# Reshaping a nanobody against trigger factor

Our target was the FKBP-type PPIase domain of trigger factor from *Leptospira borgpetersenii* serovar Hardjo-bovis: GDIIDMEYTVCEKGQEPKNASNTSNDYHLGHENNLKGFDENLYGLGVGDRKEFSHTFPEDYLQNEVAGKTFEYSVTIKALYVNILP

Our starting nanobody was this: QVQLQESGGGLVQAGGSLRLSCAASGRTFIINTMGWFRKAPGKEREFVAAINYGAGRIYYADSVKGRFAFSRDNAKNTVYLQMNSLKPEDTAVYYCVASTSMGYVSYPPERWNYWGQGTQVTVSS

Modelled complex:
């Protein structure tokens, strides 16, 4: 899959956004380590596109404050790199 | 901000064991990866081990594979590094690290957002 640089904000569903932007560079779309169901929200976006969506974390997620909760994401695509590898 | 506090370092004889702990605290970005780096005198920071929170997959540097074991206590928001069969070349300051960058584990130290203050491990001959 393609490789992207993105910025995102995230807050727990039902809470007001208070977090600064996070950067996720060199993100490999479709990679087996990615959160299940997350990348479906990112396909088809181009540089400069912004998308808002929800993601529900699994109950066994290793960060207790996050496990089992639904978060609201706002993602902006900063760069897109075509992965041409065989 | 995520704050990371290491503990469990110390002096140990070659062949011995130590268990490092790292507690994560603070109001929060979502943590996507946690791990350990080490810095020995005269050497660059070296990746040791990490866990990717998405897949739960654990990664080790070749130099420690089979001797070190990464684990986590979910109830305490704490990760551990069990270090067995320690060698003098394992002597270093060990840093707990965390990343809010999503995706797979990255080995370059500049790709990690959060660093603890370090705990000294000294392995004597």
């Amino acid at each position: 899959g393609d490789i992207i640089d993105m910025e995102y904000t995230v807050c727990e569903k039902g809470q007001e956004p208070k977090n600064a932007s996070n950067t996720s560079n060199d993100y490999h779309l479709g990679h087996e380590n990615n959160l299940k169901g997350f990348d479906e929200n990112l396909y088809g976006l181009g540089v400069g596109d912004r998308k808002e969506f929800s993601h529900t974390f699994p109950e066994d997620y290793l960060q207790n404050e996050v496990a089992g909760k639904t978060f609201e994401y706002s993602v902006t695509i900063k760069a897109l790199y075509v992965n041409i590898l065989p | 901000q995520v704050q990371l506090q290491e503990s469990g370092g110390g002096l140990v004889q070659a062949g011995g064991s130590l268990r490092l702990s790292c507690a994560a605290s603070g109001r929060t970005f979502i943590i996507n990866t946690m791990g350990w780096f080490r810095k020995a005198p005269g050497k660059e920071r070296e990746f040791v081990a990490a866990i990717n929170y998405g897949a739960g997959r654990i990664y080790y540097a070749d130099s420690v594979k089979g001797r070190f074991a990464f684990s986590r206590d979910n109830a305490k928001n704490t990760v551990y590094l069990q270090m067995n069969s320690l060698k003098p070349e394992d002597t270093a300051v060990y840093y707990c690290v965390a990343s809010t960058s999503m995706g797979y584990v990255s080995y370059p130290p500049e790709r990690w957002n959060y660093w603890g203050q370090g705990t000294q491990v000294t392995v004597s001959s």

The site included target strand residues Met6, Tyr8, Val10, Ser24 and Phe71, and loops around Tyr27, Asn33 and Gln63. Numbering runs sequentially along each chain, not by an antibody scheme. Every structure and binding effect here was computed rather than measured.

## p.Ile51Ala and p.Met102Ile

In the binder's CDR2, Ile51 rested on target Leu62, while Met102 in CDR3 lay against target Met6, Tyr8, Tyr27 and Phe38. Substituting alanine and isoleucine was predicted to be damaging. Ile102 kept those partners, but Ala51 lost its own. That loss, or isoleucine's branching near the backbone, may have been responsible.

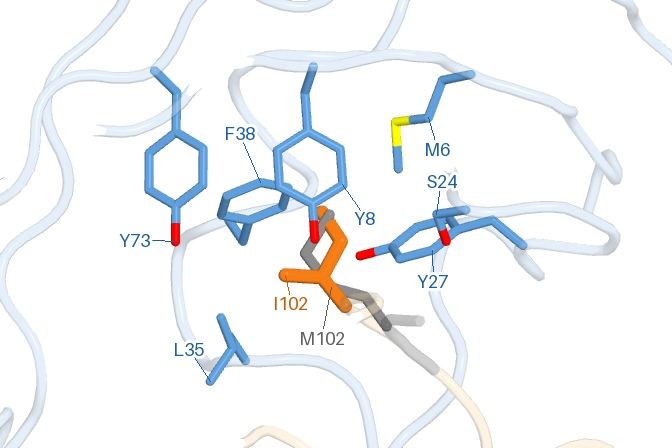
The change p.Met102Ile is shown with the old side chain gray, the new one orange, and target residues including Tyr8, Tyr27 and Phe38 blue. These views use one predicted model apiece and draw its polar contacts as dashes; a bond that most other predictions lack is treated as absent in the text.

## p.Tyr53Asp and p.Arg57Tyr

In CDR2, Tyr53 covered target Tyr61, Leu62 and Gln63, and Arg57 formed a salt bridge with target Glu32. This mutant was computed to be strongly unfavorable and could not be placed reliably. A small, charged aspartate was probably a poor substitute for a broad ring.

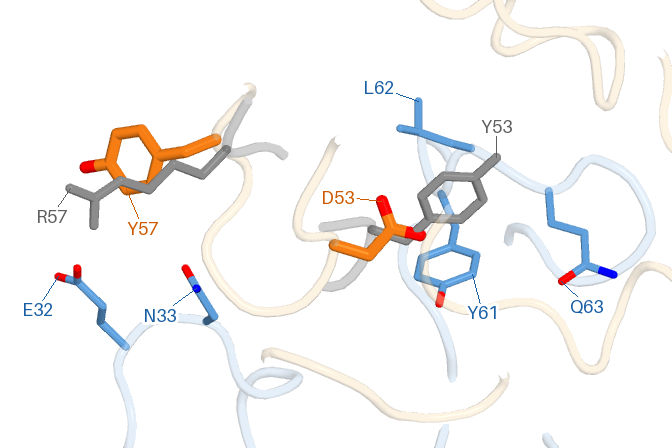
The changes p.Tyr53Asp and p.Arg57Tyr are overlaid on the earlier pose near target Glu32, Tyr61 and Leu62.

## p.Tyr53Arg and p.Arg111Val

Here the same tyrosine became arginine, and valine replaced CDR3's Arg111, which bonded to target Asn25 and Asp26. The pair was predicted to be damaging. Its pose was uncertain, but removing both aromatic packing and a salt bridge offered a plausible reason.

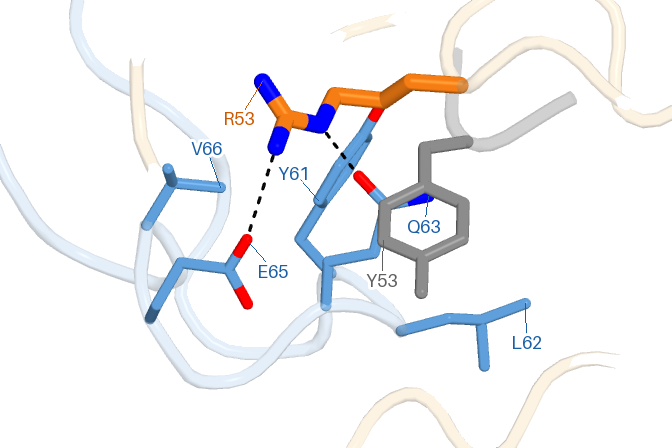
The change p.Tyr53Arg appears beside target Tyr61, Leu62 and Gln63.

## p.Tyr53Lys, p.Met102Arg and p.Arg111Gln

This mutant altered those two binder positions again, along with Met102 in the target's aromatic cluster. It was computed to be highly unfavorable, with no dependable pose. Burying a charged arginine among nonpolar rings would likely be costly.

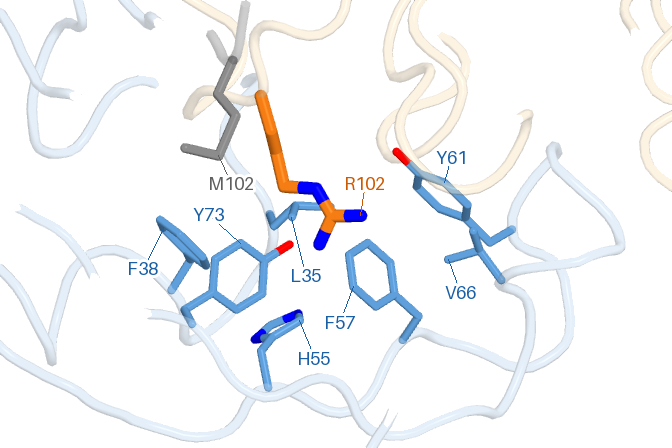
The change p.Met102Arg is overlaid on the earlier pose near target Leu35, Phe38 and Tyr61.

## p.Thr100Pro and p.Gly103Ser

In CDR3, Thr100 made a backbone hydrogen bond to target Tyr8, and Gly103 grazed target Tyr27, Asn33 and Asn34. Changing both was predicted to be severely damaging. No reliable arrangement emerged, perhaps because both changes restricted the loop's shape.

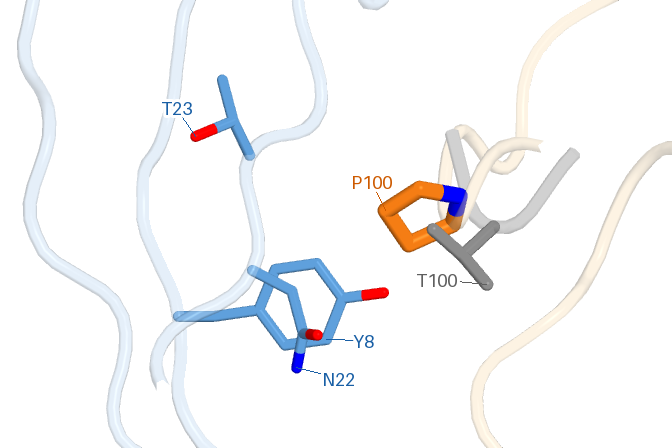
The change p.Thr100Pro appears with target Tyr8, Asn22 and Thr23.

## p.Ile31Pro, p.Tyr59Ile and p.Ser101Arg

The backbone of CDR1's Ile31 bonded to target Tyr61 and Gln63. Binder Tyr59 bonded to target Asn33, and binder Ser101 brushed target Thr23 through Asn25. Together the changes were computed to be strongly unfavorable, leaving the pose unresolved. Proline lacks an amide hydrogen, so it may have disrupted CDR1's backbone bonding.

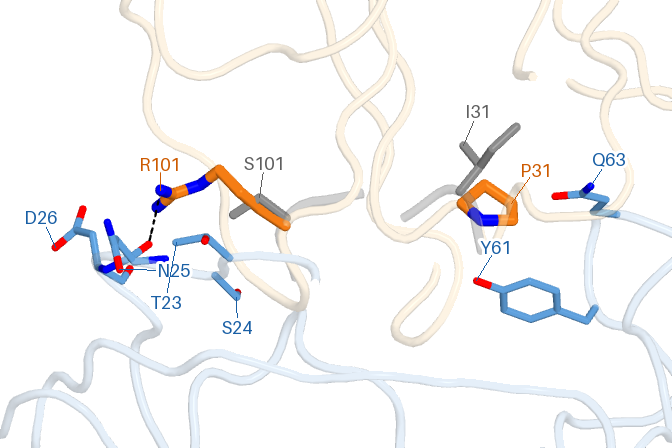
The changes p.Ser101Arg and p.Ile31Pro appear with target Ser24, Asn25, Tyr61 and Gln63.

## p.Thr100Pro and p.Ser101Asn

Proline again replaced the threonine bonded to target Tyr8, now with asparagine for the lightly engaged serine next door. This was predicted to be damaging. Pro100 kept the bond and Asn101 engaged target Ser24 and Asn25, but binder Ile30 left target Val10 and Phe57. Rearrangement in CDR1 may have outweighed the local gains.

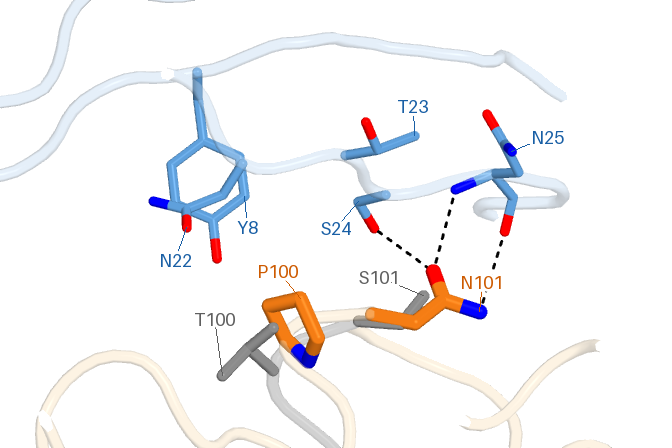
The changes p.Thr100Pro and p.Ser101Asn appear beside target Tyr8, Ser24 and Asn25.

## p.Ile30Leu, p.Ile31Pro and p.Gly103Ala

Binder Ile30 nestled against target Val10, Phe57, Val66 and Phe71, Ile31 held the target's Gln63 loop, and Gly103 made only glancing contact. The mutant was computed to be highly unfavorable and had no trustworthy pose. Proline at 31 and the loss of Gly103 were again suspects, though neither was tested alone.

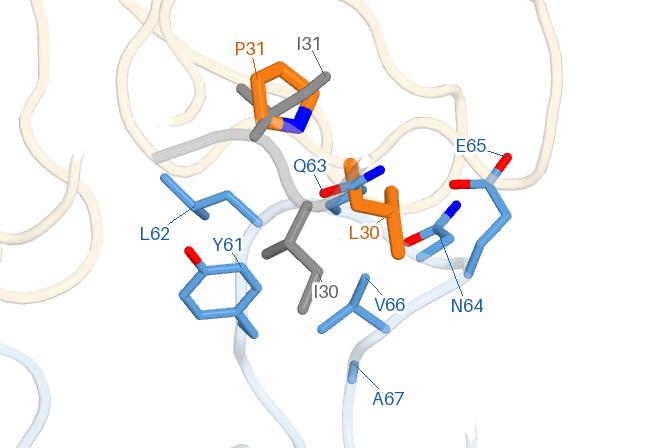
The changes p.Ile30Leu and p.Ile31Pro are overlaid on the earlier pose near target Tyr61, Gln63 and Val66.

## p.Ile30Gly and p.Met102His

Binder Ile30 and Met102 occupied the nonpolar patches around target Val10 and Tyr27, respectively. Replacing them was predicted to be damaging. Placement was uncertain, but glycine presumably left a gap, and histidine may have been too polar.

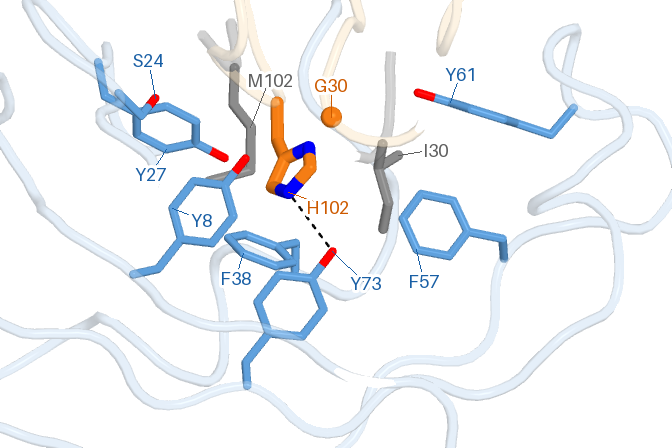
The changes p.Met102His and p.Ile30Gly appear with target Tyr8, Tyr27, Phe38 and Phe57.

## p.Ile30Val, p.Asn52Gln and p.Tyr53Phe

This mutant changed binder Ile30 on the target's Val10 patch, Asn52 on target Asn33, and Tyr53 on the target's Leu62 loop. It was predicted to be tolerated, with no clear gain, so the starting sequence remained the working design. Val30 and Phe53 kept their partners, while Gln52 made only faint contact. The hydroxyl of Tyr53 therefore seemed dispensable.

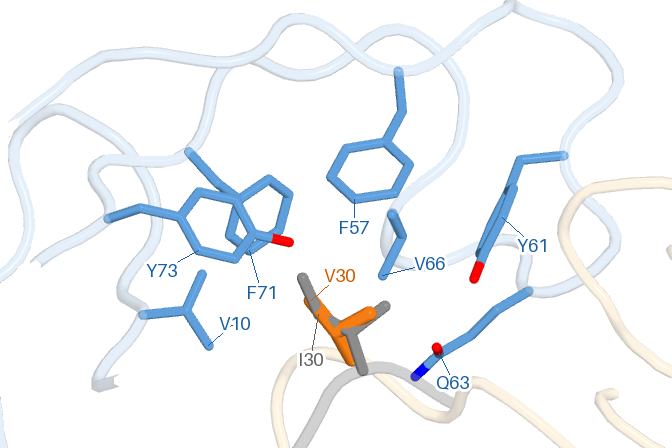
The change p.Ile30Val appears among target Val10, Phe57, Val66 and Phe71.

## p.Phe29Tyr, p.Thr100Ser and p.Ser101Glu

Binder Phe29 and Thr100 made backbone hydrogen bonds to target Gln63 and Tyr8, respectively, and Ser101 skimmed target Ser24. The combination was predicted to be advantageous and became the working design.

Tyr29 now lay on target Val10 and Phe71, its backbone bonding to target Glu65, while binder Ile30 gave up most of its packing. Ser100 kept its bond and added contact with target Asn22. Glu101 leaned on target Ser24 and bonded to the target's Asn25 backbone. Either loop could have supplied the gain.

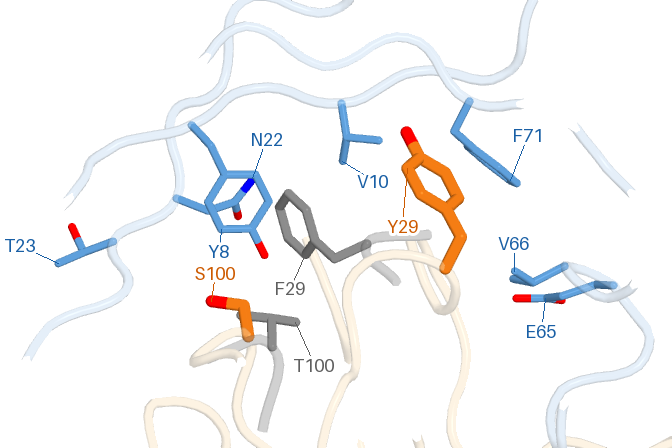
The changes p.Phe29Tyr and p.Thr100Ser appear with target Tyr8, Val10, Asn22 and Phe71.

## p.Gly54Pro and p.Met102Leu

CDR2's Gly54 scarcely reached target Asn33, Leu35 and Tyr61, while Met102 still occupied the aromatic cluster. This mutant was computed to be strongly favorable, and both changes joined the working design.

Pro54 settled against target Leu35. Leu102 retained methionine's partners and added packing on target Ser24. Proline may have stiffened its loop, and leucine may have fitted more snugly, but we could not separate their contributions. The gain came despite the loss of binder Arg57's salt bridge and binder Asn32's hydrogen bond to target Tyr8.

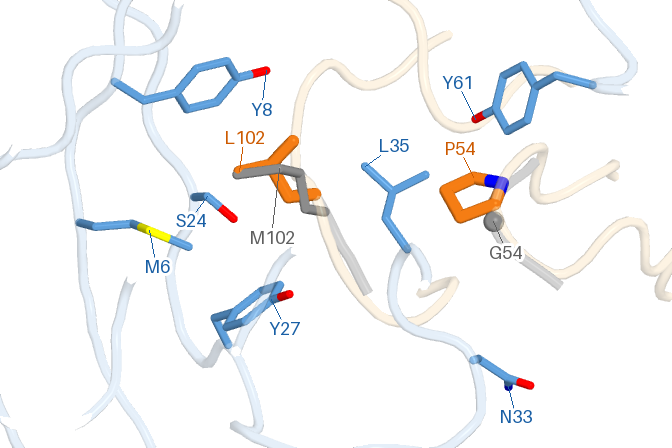
The changes p.Met102Leu and p.Gly54Pro appear with target Met6, Tyr8, Tyr27 and Leu35.

## p.Arg57Gly and p.Leu102Ala

Binder Arg57 now only brushed target Glu32 and Asn33, whereas Leu102 sat among the target's aromatic rings. Shrinking both was predicted to be severely damaging, and no convincing pose remained. Alanine was probably too short to fill leucine's place.

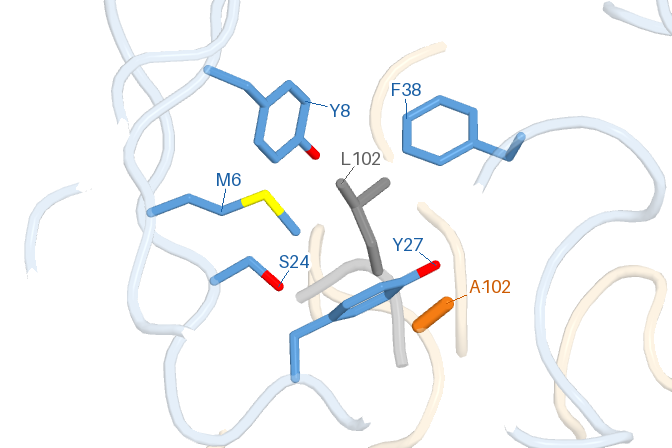
The change p.Leu102Ala is overlaid on the earlier pose near target Tyr8, Tyr27 and Phe38.

## p.Tyr29Met and p.Ile31Val

In CDR1, Tyr29 covered target Val10 and Phe71, and Ile31's backbone bonded to target Gln63. The pair was computed to be strongly unfavorable. Val31 kept that bond, but Met29 left the patch, and binder Arg27 lost target Val10 and Lys18. Binder Ile30 regained its old packing, apparently without compensating.

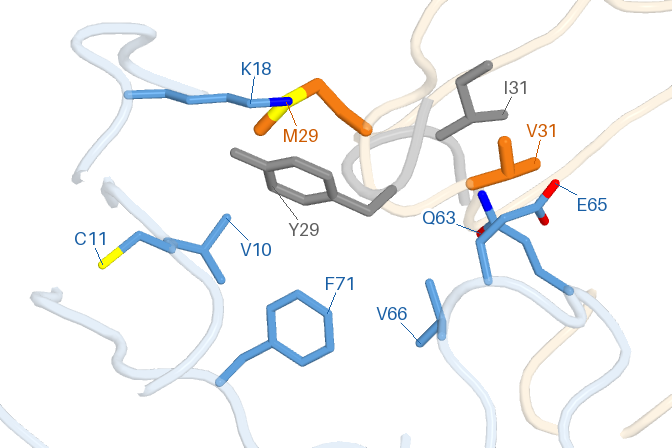
The changes p.Tyr29Met and p.Ile31Val appear with target Val10, Lys18, Gln63 and Phe71.

## p.Ser100Gly, p.Glu101Asn and p.Pro109Ala

In CDR3, Ser100 touched target Tyr8 and Asn22, Glu101 engaged target Ser24 and Asn25, and Pro109 had no regular partner. This mutant was computed to be unfavorable. Gly100 kept the bond to Tyr8 but lost Asn22. Asn101 bonded to Ser24, yet neither it nor binder Arg111 held the target's Asn25 backbone, which may have loosened the loop.

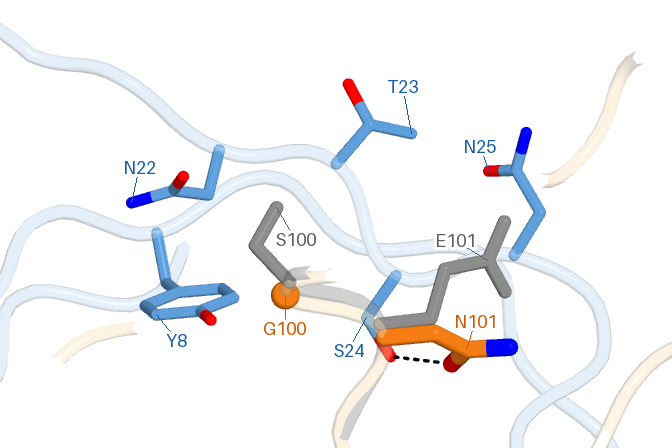
The changes p.Glu101Asn and p.Ser100Gly appear with target Tyr8, Asn22, Ser24 and Asn25.

## p.Tyr29Ser and p.Tyr114Asp

Serine replaced the CDR1 ring lying on target Val10 and Phe71, and aspartate replaced CDR3's Tyr114, which grazed target Asn22. The result was predicted to be highly damaging. Ser29 touched target Glu65 and Phe71 but missed Val10, and Asp114 made no lasting contact. Losing the ring at 29 was again a plausible cause.

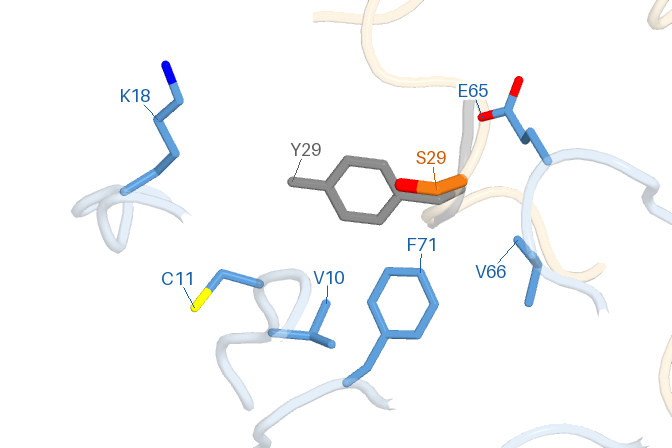
The change p.Tyr29Ser appears beside target Val10, Glu65 and Phe71.

## p.Tyr104Trp, p.Arg111Pro and p.Tyr114Val

In CDR3, Tyr104 by now had no stable partner, Arg111 bonded to the target's Asn25 backbone, and Tyr114 skimmed target Asn22. The combination was computed to be strongly unfavorable. Trp104 reached target His31 and Asn33, but Pro111 and Val114 held nothing. The lost bond, or a loop distorted by proline, may have outweighed the new packing.

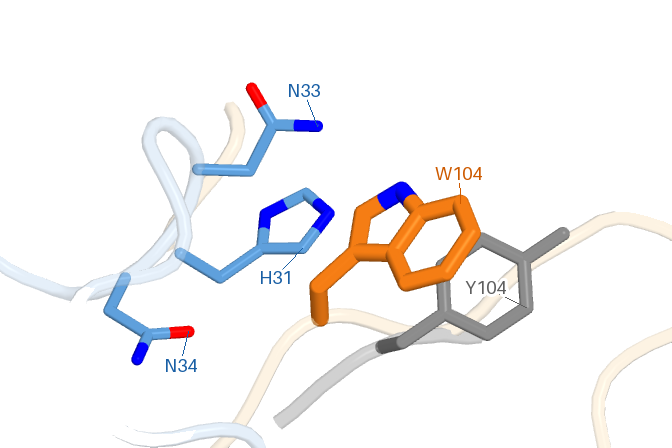
The change p.Tyr104Trp appears with target His31, Asn33 and Asn34.

## The final design

The best design carried p.Phe29Tyr, p.Gly54Pro, p.Thr100Ser, p.Ser101Glu and p.Met102Leu, and was computed to be far more favorable than the start: QVQLQESGGGLVQAGGSLRLSCAASGRTYIINTMGWFRKAPGKEREFVAAINYPAGRIYYADSVKGRFAFSRDNAKNTVYLQMNSLKPEDTAVYYCVASSELGYVSYPPERWNYWGQGTQVTVSS

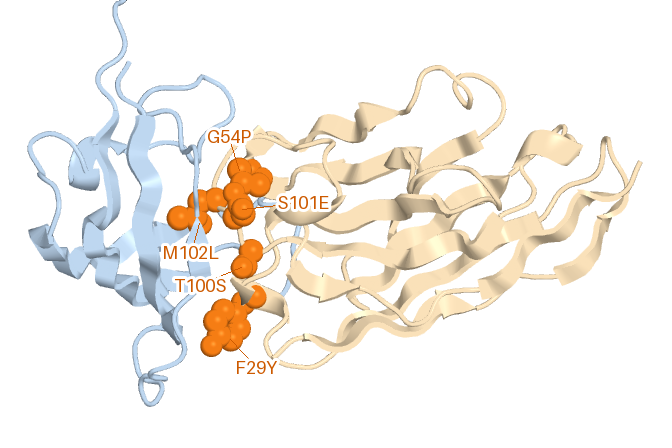
The whole complex shows the target in pale blue and the binder in pale orange, with the changed side chains as orange spheres.

What did this target want from a binder? The predictions favored a sizable nonpolar side chain such as leucine at binder position 102, among target Met6, Tyr8, Tyr27 and Phe38. They favored tyrosine at 29 over target Val10 and Phe71, an aromatic ring at 53 on the target's Leu62 loop, and proline at 54 beside target Leu35. Binder Ser100, Glu101 and Arg111 supplied hydrogen bonds to target Tyr8 and Asn25.

The predictions went against charge at 53, small or polar residues at 102, proline at 31, and replacing binder Gly103, Arg111 or the ring at 29. Because every mutant combined changes, each of these preferences remained an inference.